Client: What is the starting design, and how does it sit on its target?

Consultant: It is a 76-residue minibinder against a response regulator transcription factor from Parasutterella, possibly just one domain of that protein. Every structure and outcome here is computed, and none is measured.

The target sequence is MEIHVLQKPVKPEILLEVVKVHLQKNKELRESKALIQEKINKFKLLTDREKEVLREVARGKLNKQIAIDLNIAEQTVKIHRGNAMHKLGLRSALDASAFLLDIGRLGKNE

The starting binder is SLEGLSPNEIAKAIMARYVRENPELAPYFKENLEEEDEESSWADVSDEEWDEMIADPEEYSPKGAEALKAIRAALQ

The two are predicted to dock like this:
Amino acid sequence: MEIHVLQKPVKPEILLEVVKVHLQKNKELRESKALIQEKINKFKLLTDREKEVLREVARGKLNKQIAIDLNIAEQTVKIHRGNAMHKLGLRSALDASAFLLDIGRLGKNE
Amino acid sequence: SLEGLSPNEIAKAIMARYVRENPELAPYFKENLEEEDEESSWADVSDEEWDEMIADPEEYSPKGAEALKAIRAALQ
């Protein structure tokens, strides 16, 4: 008998509590990842033009400025903005900023 | 009759009719139904812009695409 491993038993109530904490933490991590993935999936449903407009809205640009920057009519900006906001369930530029931050799309370079 | 109406008045009338009959369209047309900017005109919307707006996946706004087609036709 060469094995001399001495392990003190952990109290059952402490072991159960540690397991419960880890299981709850893993559940919360999976739920958070699922919510972000759902947002990513919705974002993919936007057209390229809607994505361009949404990014500018999230940065606080006005419809006129977006129209100048994209060289399209302001009425067209308003349509793309309305479609993007509805598809994502967003109500404000602040909501758009939070959404793009959550999915990693708010930065200047991405 | 739509005679004597500006392009923006025509577009607004058509959008308002579609929203009245299809209330789910209100978020799509909200900002265009507001009278905030008369410097811009629906007559300035290019064919490319129309194509991009109308080619949006119809599963999310088929009545919205229909409204846009009706506006485009009325302005031609």

The binder's F29, W42, M53 and L68 gather around the target's I79. Binder helix 2 lies against target K78, N83 and H86, while helix 3 reaches target R49, I72 and T76. The binder loop between those helices meets target K64 and Q75.

Client: What does S41→G do? That loop serine only grazes the target's Q75.

Consultant: The candidate ranks far lower than the start and has no reliable pose. So faint a contact doesn't explain that, though glycine may make the loop too flexible.

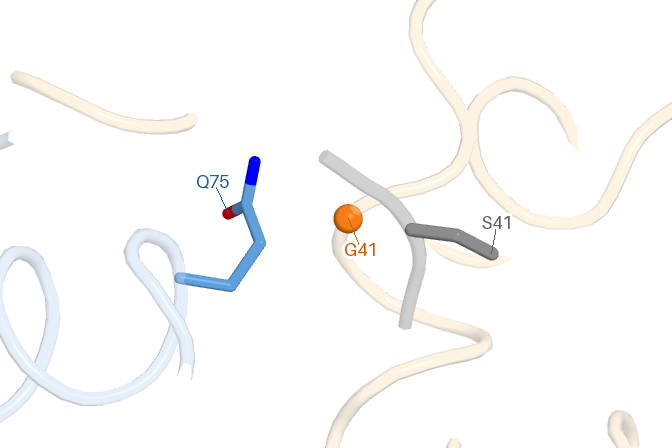
Binder mutation S41→G beside target Q75, with the old side chain gray, the new one orange and target residues blue. These views use one predicted model apiece and draw its polar contacts as dashes; a bond that most other predictions lack is treated as absent in the text.

Client: And E52→Q/D56→K? E52 forms a salt bridge with target R49. D56 forms one with target K87, rests against T47 and sits near the like-charged E50.

Consultant: Predicted binding is greatly reduced, and no trustworthy pose emerges. Removing two acids that pair with basic target residues is a plausible cause, but their effects can't be separated.

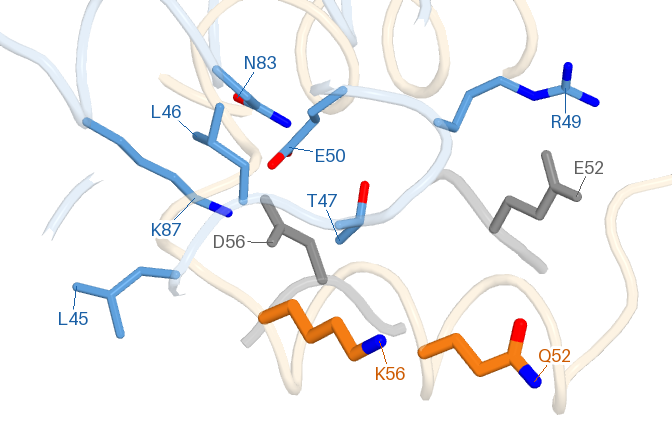
E52→Q/D56→K laid onto the earlier pose, near target T47, R49, E50 and K87.

Client: What about E35→D, at a loop position with no steady target contact?

Consultant: Predicted binding is essentially unchanged, so the start remains the incumbent. D35 lies against target K78 and makes a salt bridge with it, but also approaches the acidic E74, which may offset the attraction.

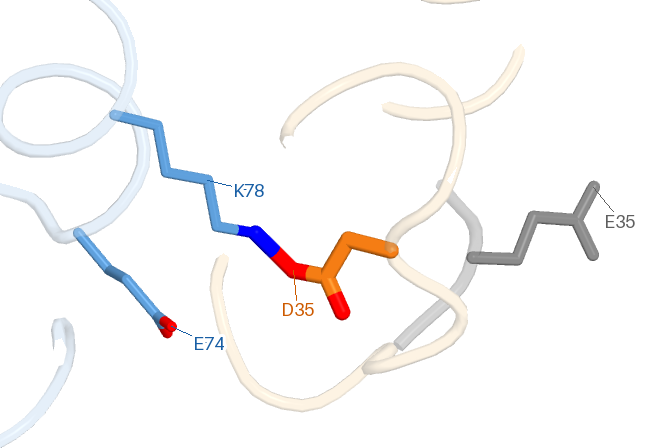
E35→D with target E74 and K78.

Client: How does D37→E fare? D37 has no lasting hold on the target either.

Consultant: It scores far below the incumbent, without a dependable pose. The contacts offer no explanation for such a drop from one extra methylene.

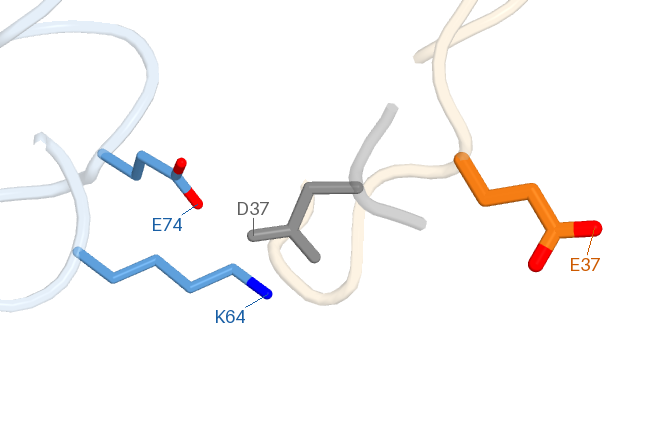
D37→E with target K64 and E74.

Client: In helix 4, L68 leans on the target's I79. What happens with L68→F?

Consultant: The modelled interaction gets weaker. Phenylalanine still touches I79, so perhaps the bulkier ring fits less comfortably among the other binder side chains there.

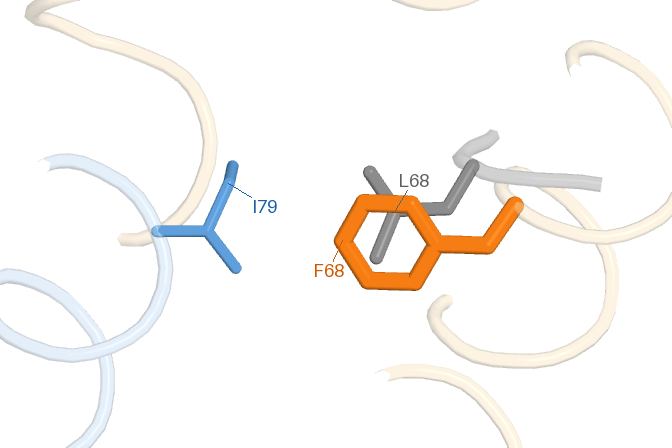
L68→F beside target I79.

Client: How about N32→V/E39→G? N32 touches target K78 and hydrogen-bonds to the backbone of Q75, while E39 has a salt bridge to target K64.

Consultant: This candidate ranks higher and becomes the incumbent. V32 stays against K78, but the hydrogen bond is gone and G39 has no steady contact. Valine may suit the hydrocarbon stem of that lysine, or glycine may let the loop settle. Neither mutation can take the credit alone.

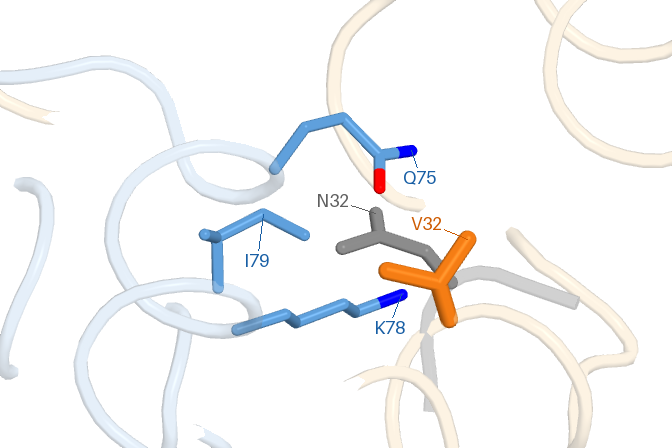
The N32→V mutation with target Q75, K78 and I79.

Client: What does E35→D do in this background, where E35 still has no steady partner?

Consultant: Predicted binding is improved, and the mutation is carried forward. D35 again pairs with target K78, close to E74. Elsewhere, binder D37 gains a salt bridge to target K64, though it too nears E74, and the backbone of binder E38 hydrogen-bonds to target Q75. Binder E31 loses its hydrogen bond to target N63. Since the same mutation was neutral before, the benefit probably depends on how the surrounding loop sits.

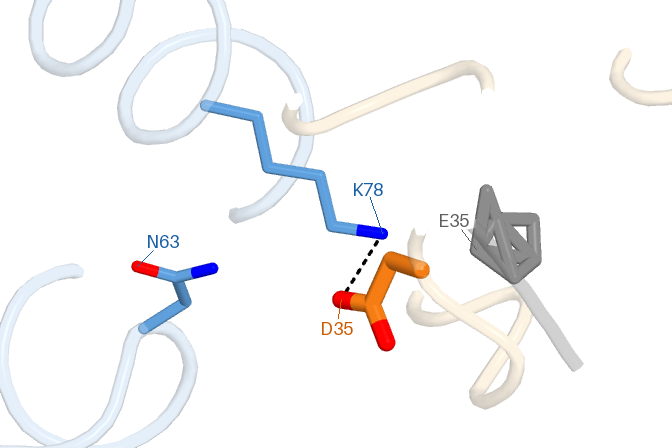
E35→D with target N63 and K78.

Client: And E49→L/E52→G? The binder's E49 nestles against target I72 and T76, hydrogen-bonding to T76 and the A73 backbone. E52 pairs with the target's R49.

Consultant: The pair is predicted to destabilize the complex severely, leaving no credible pose. Neither replacement can make those polar contacts, but this candidate can't show which loss matters more.

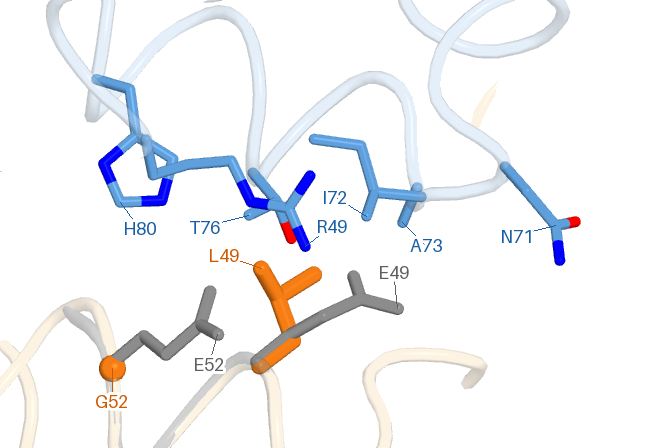
E49→L/E52→G laid onto the earlier pose, near target R49, I72, A73 and T76.

Client: Then what about E49→L alone, changing just the residue against target I72, A73 and T76?

Consultant: It also ranks far lower. The binder adopts a different pose, with L49 against target G82. Leucine can pack but has no side-chain hydrogen bonds to offer, so the glutamate's bonds likely help fix the binder's position.

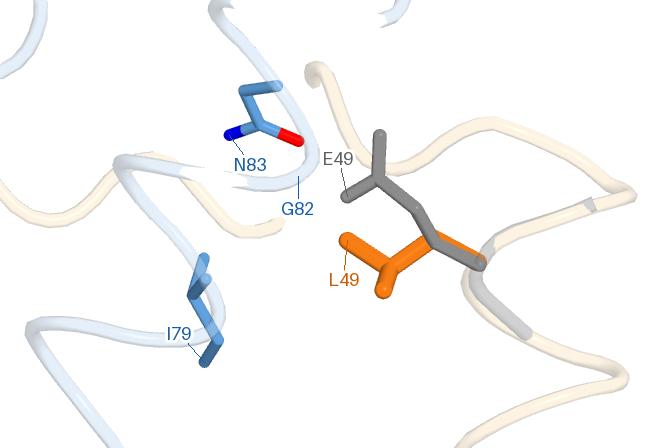
E49→L with the old binder laid onto the new pose, near target I79, G82 and N83.

Client: Y28 in helix 2 rests on target N83 and H86. What comes of Y28→S?

Consultant: It scores above the incumbent and takes its place. S28 hydrogen-bonds to N83, and binder E31 recovers its bond to target N63. A small polar side chain may let the helix seat better than the ring does.

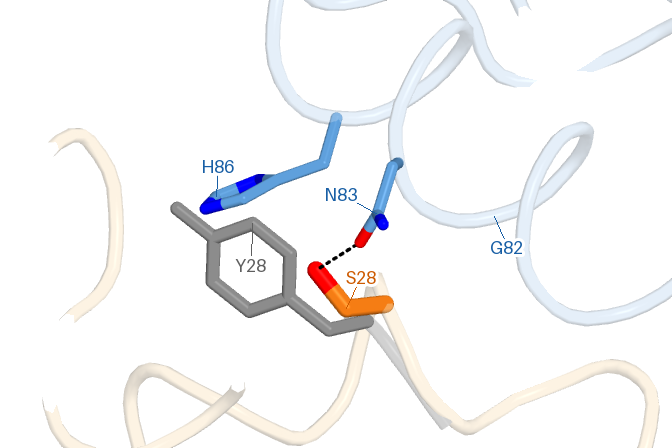
Y28→S with target G82, N83 and H86.

Client: What about Y60→A? That loop tyrosine now hydrogen-bonds to target H86 and lies against both H86 and K87.

Consultant: The candidate ranks about level, and the incumbent stays. Alanine has no steady target contact, which suggests the tyrosine's interactions add little overall.

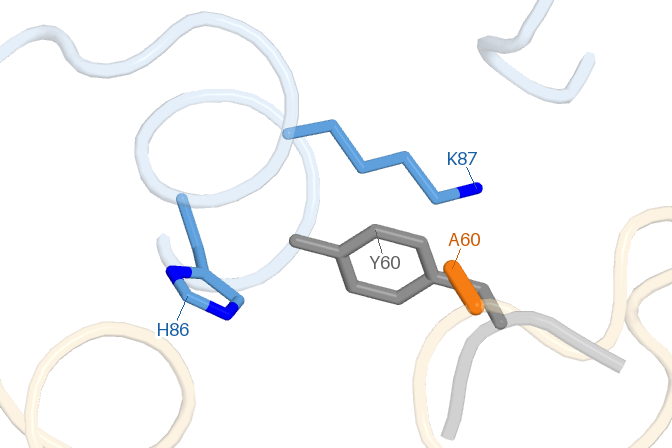
Y60→A with target H86 and K87.

Client: And A26→E, at a helix 2 position with no regular target contact?

Consultant: Predicted binding is unchanged, so alanine stays. The glutamate finds no partner either, probably because the target is out of reach.

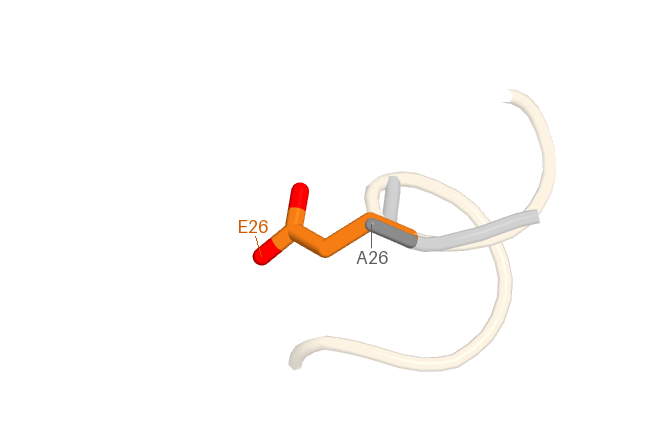
A26→E, with no target residue close enough to draw.

Client: Now that D37 has a salt bridge to target K64, how does D37→E do?

Consultant: It scores about the same as the incumbent and isn't kept. E37 loses that bridge, and binder E38 loses its backbone bond to target Q75. Possibly compensating, binder N8 hydrogen-bonds to Q75 and the backbone of binder E24 to target H86. The earlier steep drop from this mutation evidently doesn't hold in every background.

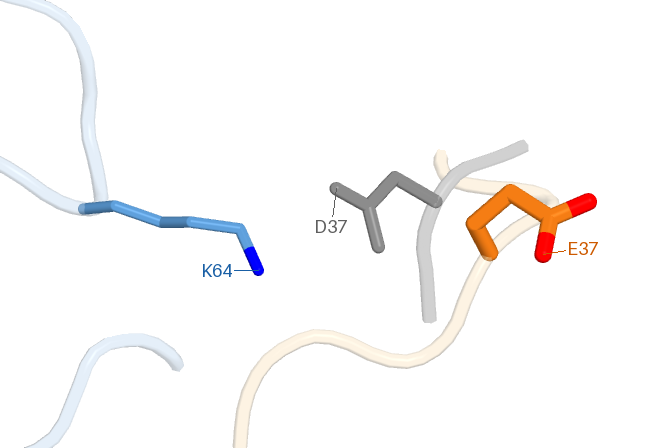
D37→E with target K64.

Client: D35 lies against target K78 and pairs with its charge. What does D35→S do?

Consultant: The modelled interaction is about as strong as before, and D35 remains. Serine hydrogen-bonds to K78, so a short polar partner may be enough without a negative charge.

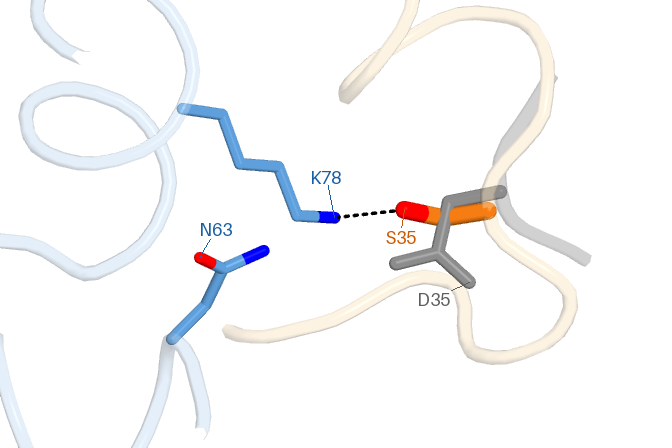
D35→S with target N63 and K78.

Client: How about S40→T? The backbone of S40 hydrogen-bonds to target E74 and Q75, and its side chain to the E74 backbone.

Consultant: There is no real change in rank, so serine stays. T40 keeps the bonds from its own backbone and trades the side-chain bond for packing on E74. Main-chain contacts, which either residue can supply, likely explain the tolerance.

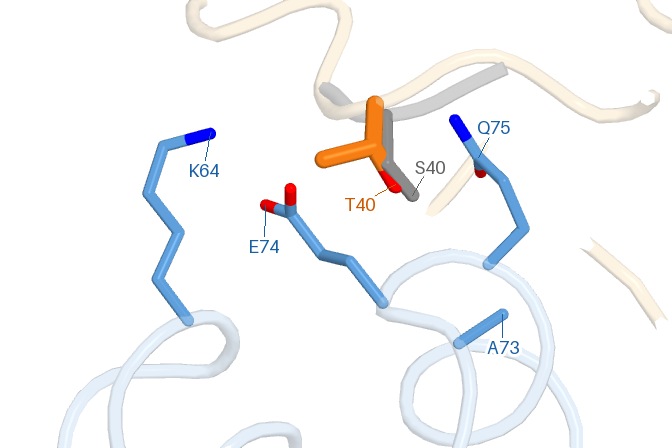
S40→T with target K64, A73, E74 and Q75.

Client: What happens with E52→R, at the salt bridge to the target's R49?

Consultant: Predicted binding is sharply reduced. R52 lies against target R49, putting two positive charges together. Binder E49 now pairs with that target arginine and gives up its hydrogen bonds to target A73 and T76. The mutation therefore seems to add repulsion and pull a second anchor out of place.

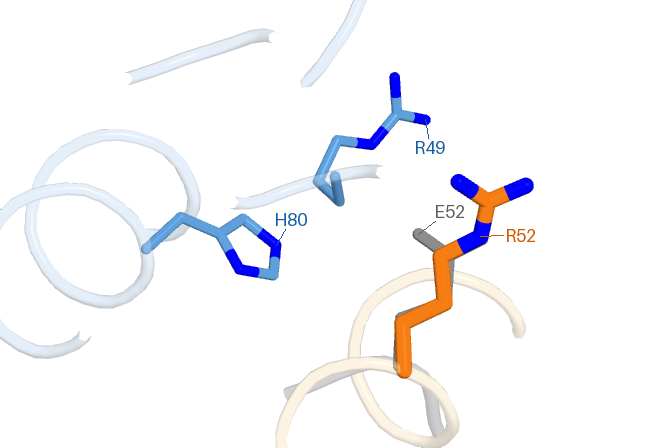
E52→R with target R49 and H80.

Client: And E52→Y, replacing the same partner of target R49?

Consultant: It ranks lower, though less drastically than arginine. The tyrosine rests on R49 without a salt bridge. Together, these substitutions suggest that packing can't replace the negative charge, and that a positive charge costs more still.

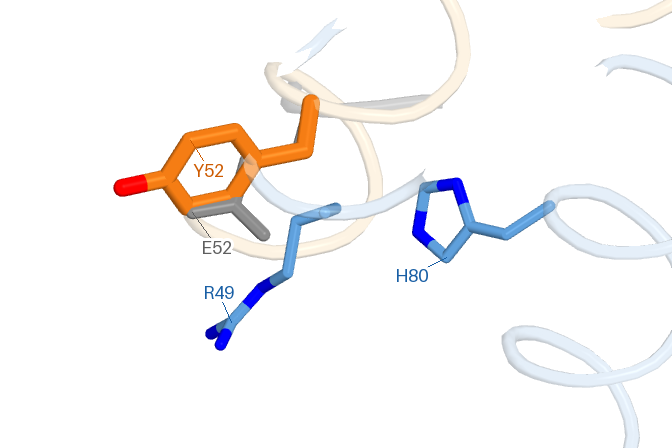
E52→Y with target R49 and H80.

Client: What about A26→E/S46→T? Neither residue has a steady contact with the target.

Consultant: The candidate scores level with the incumbent and isn't adopted. Both replacements also stay clear of the target, which probably explains the indifference.

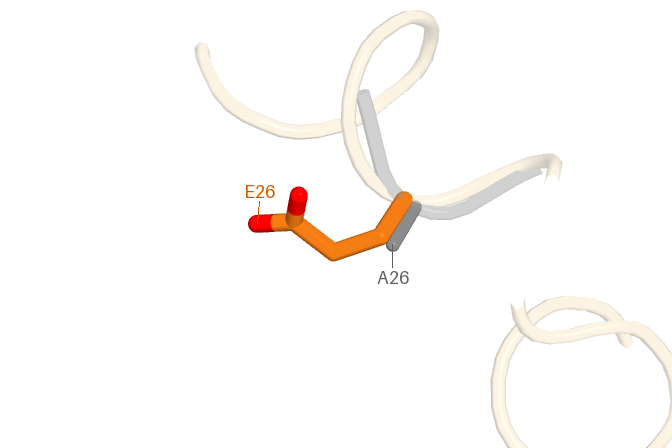
The A26→E mutation, with no target residue near enough to show.

Client: Which design is best overall?

Consultant: The one carrying Y28→S/N32→V/E35→D/E39→G. It ranks far higher than the start and has a confidently predicted interface.

Its sequence is SLEGLSPNEIAKAIMARYVRENPELAPSFKEVLEDEDEGSSWADVSDEEWDEMIADPEEYSPKGAEALKAIRAALQ

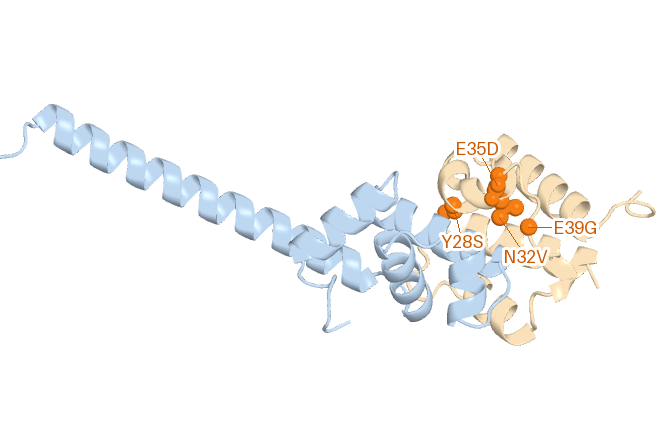
The final complex, with the target pale blue, the binder pale orange and side chains that differ from the start as orange spheres.

Client: So what does this target want from a binder?

Consultant: The predictions favor a hydrophobic cluster around target I79, supplied by binder F29, W42, M53 and L68. Only position 68 is tested, and leucine beats phenylalanine there. The clearest preferences are two binder glutamates: E49, hydrogen-bonding to target T76 and the A73 backbone, and E52, pairing with target R49.

At binder position 28, they favor a small serine that bonds to target N83. Target K78 is met by binder V32, whose benefit is seen only together with G39, and by a short polar residue at 35, either aspartate or serine. Binder E31 bridges to target R81, and the loop's backbone holds target E74 and Q75, though neither contribution is isolated. Binder positions 26, 40, 46 and 60 tolerate the substitutions tried, while the effects at 35 and 37 depend on the background.

The modelled results argue against leucine at binder position 49, glycine at 41, and giving up the acid at 52, above all for a positive charge facing the target's R49.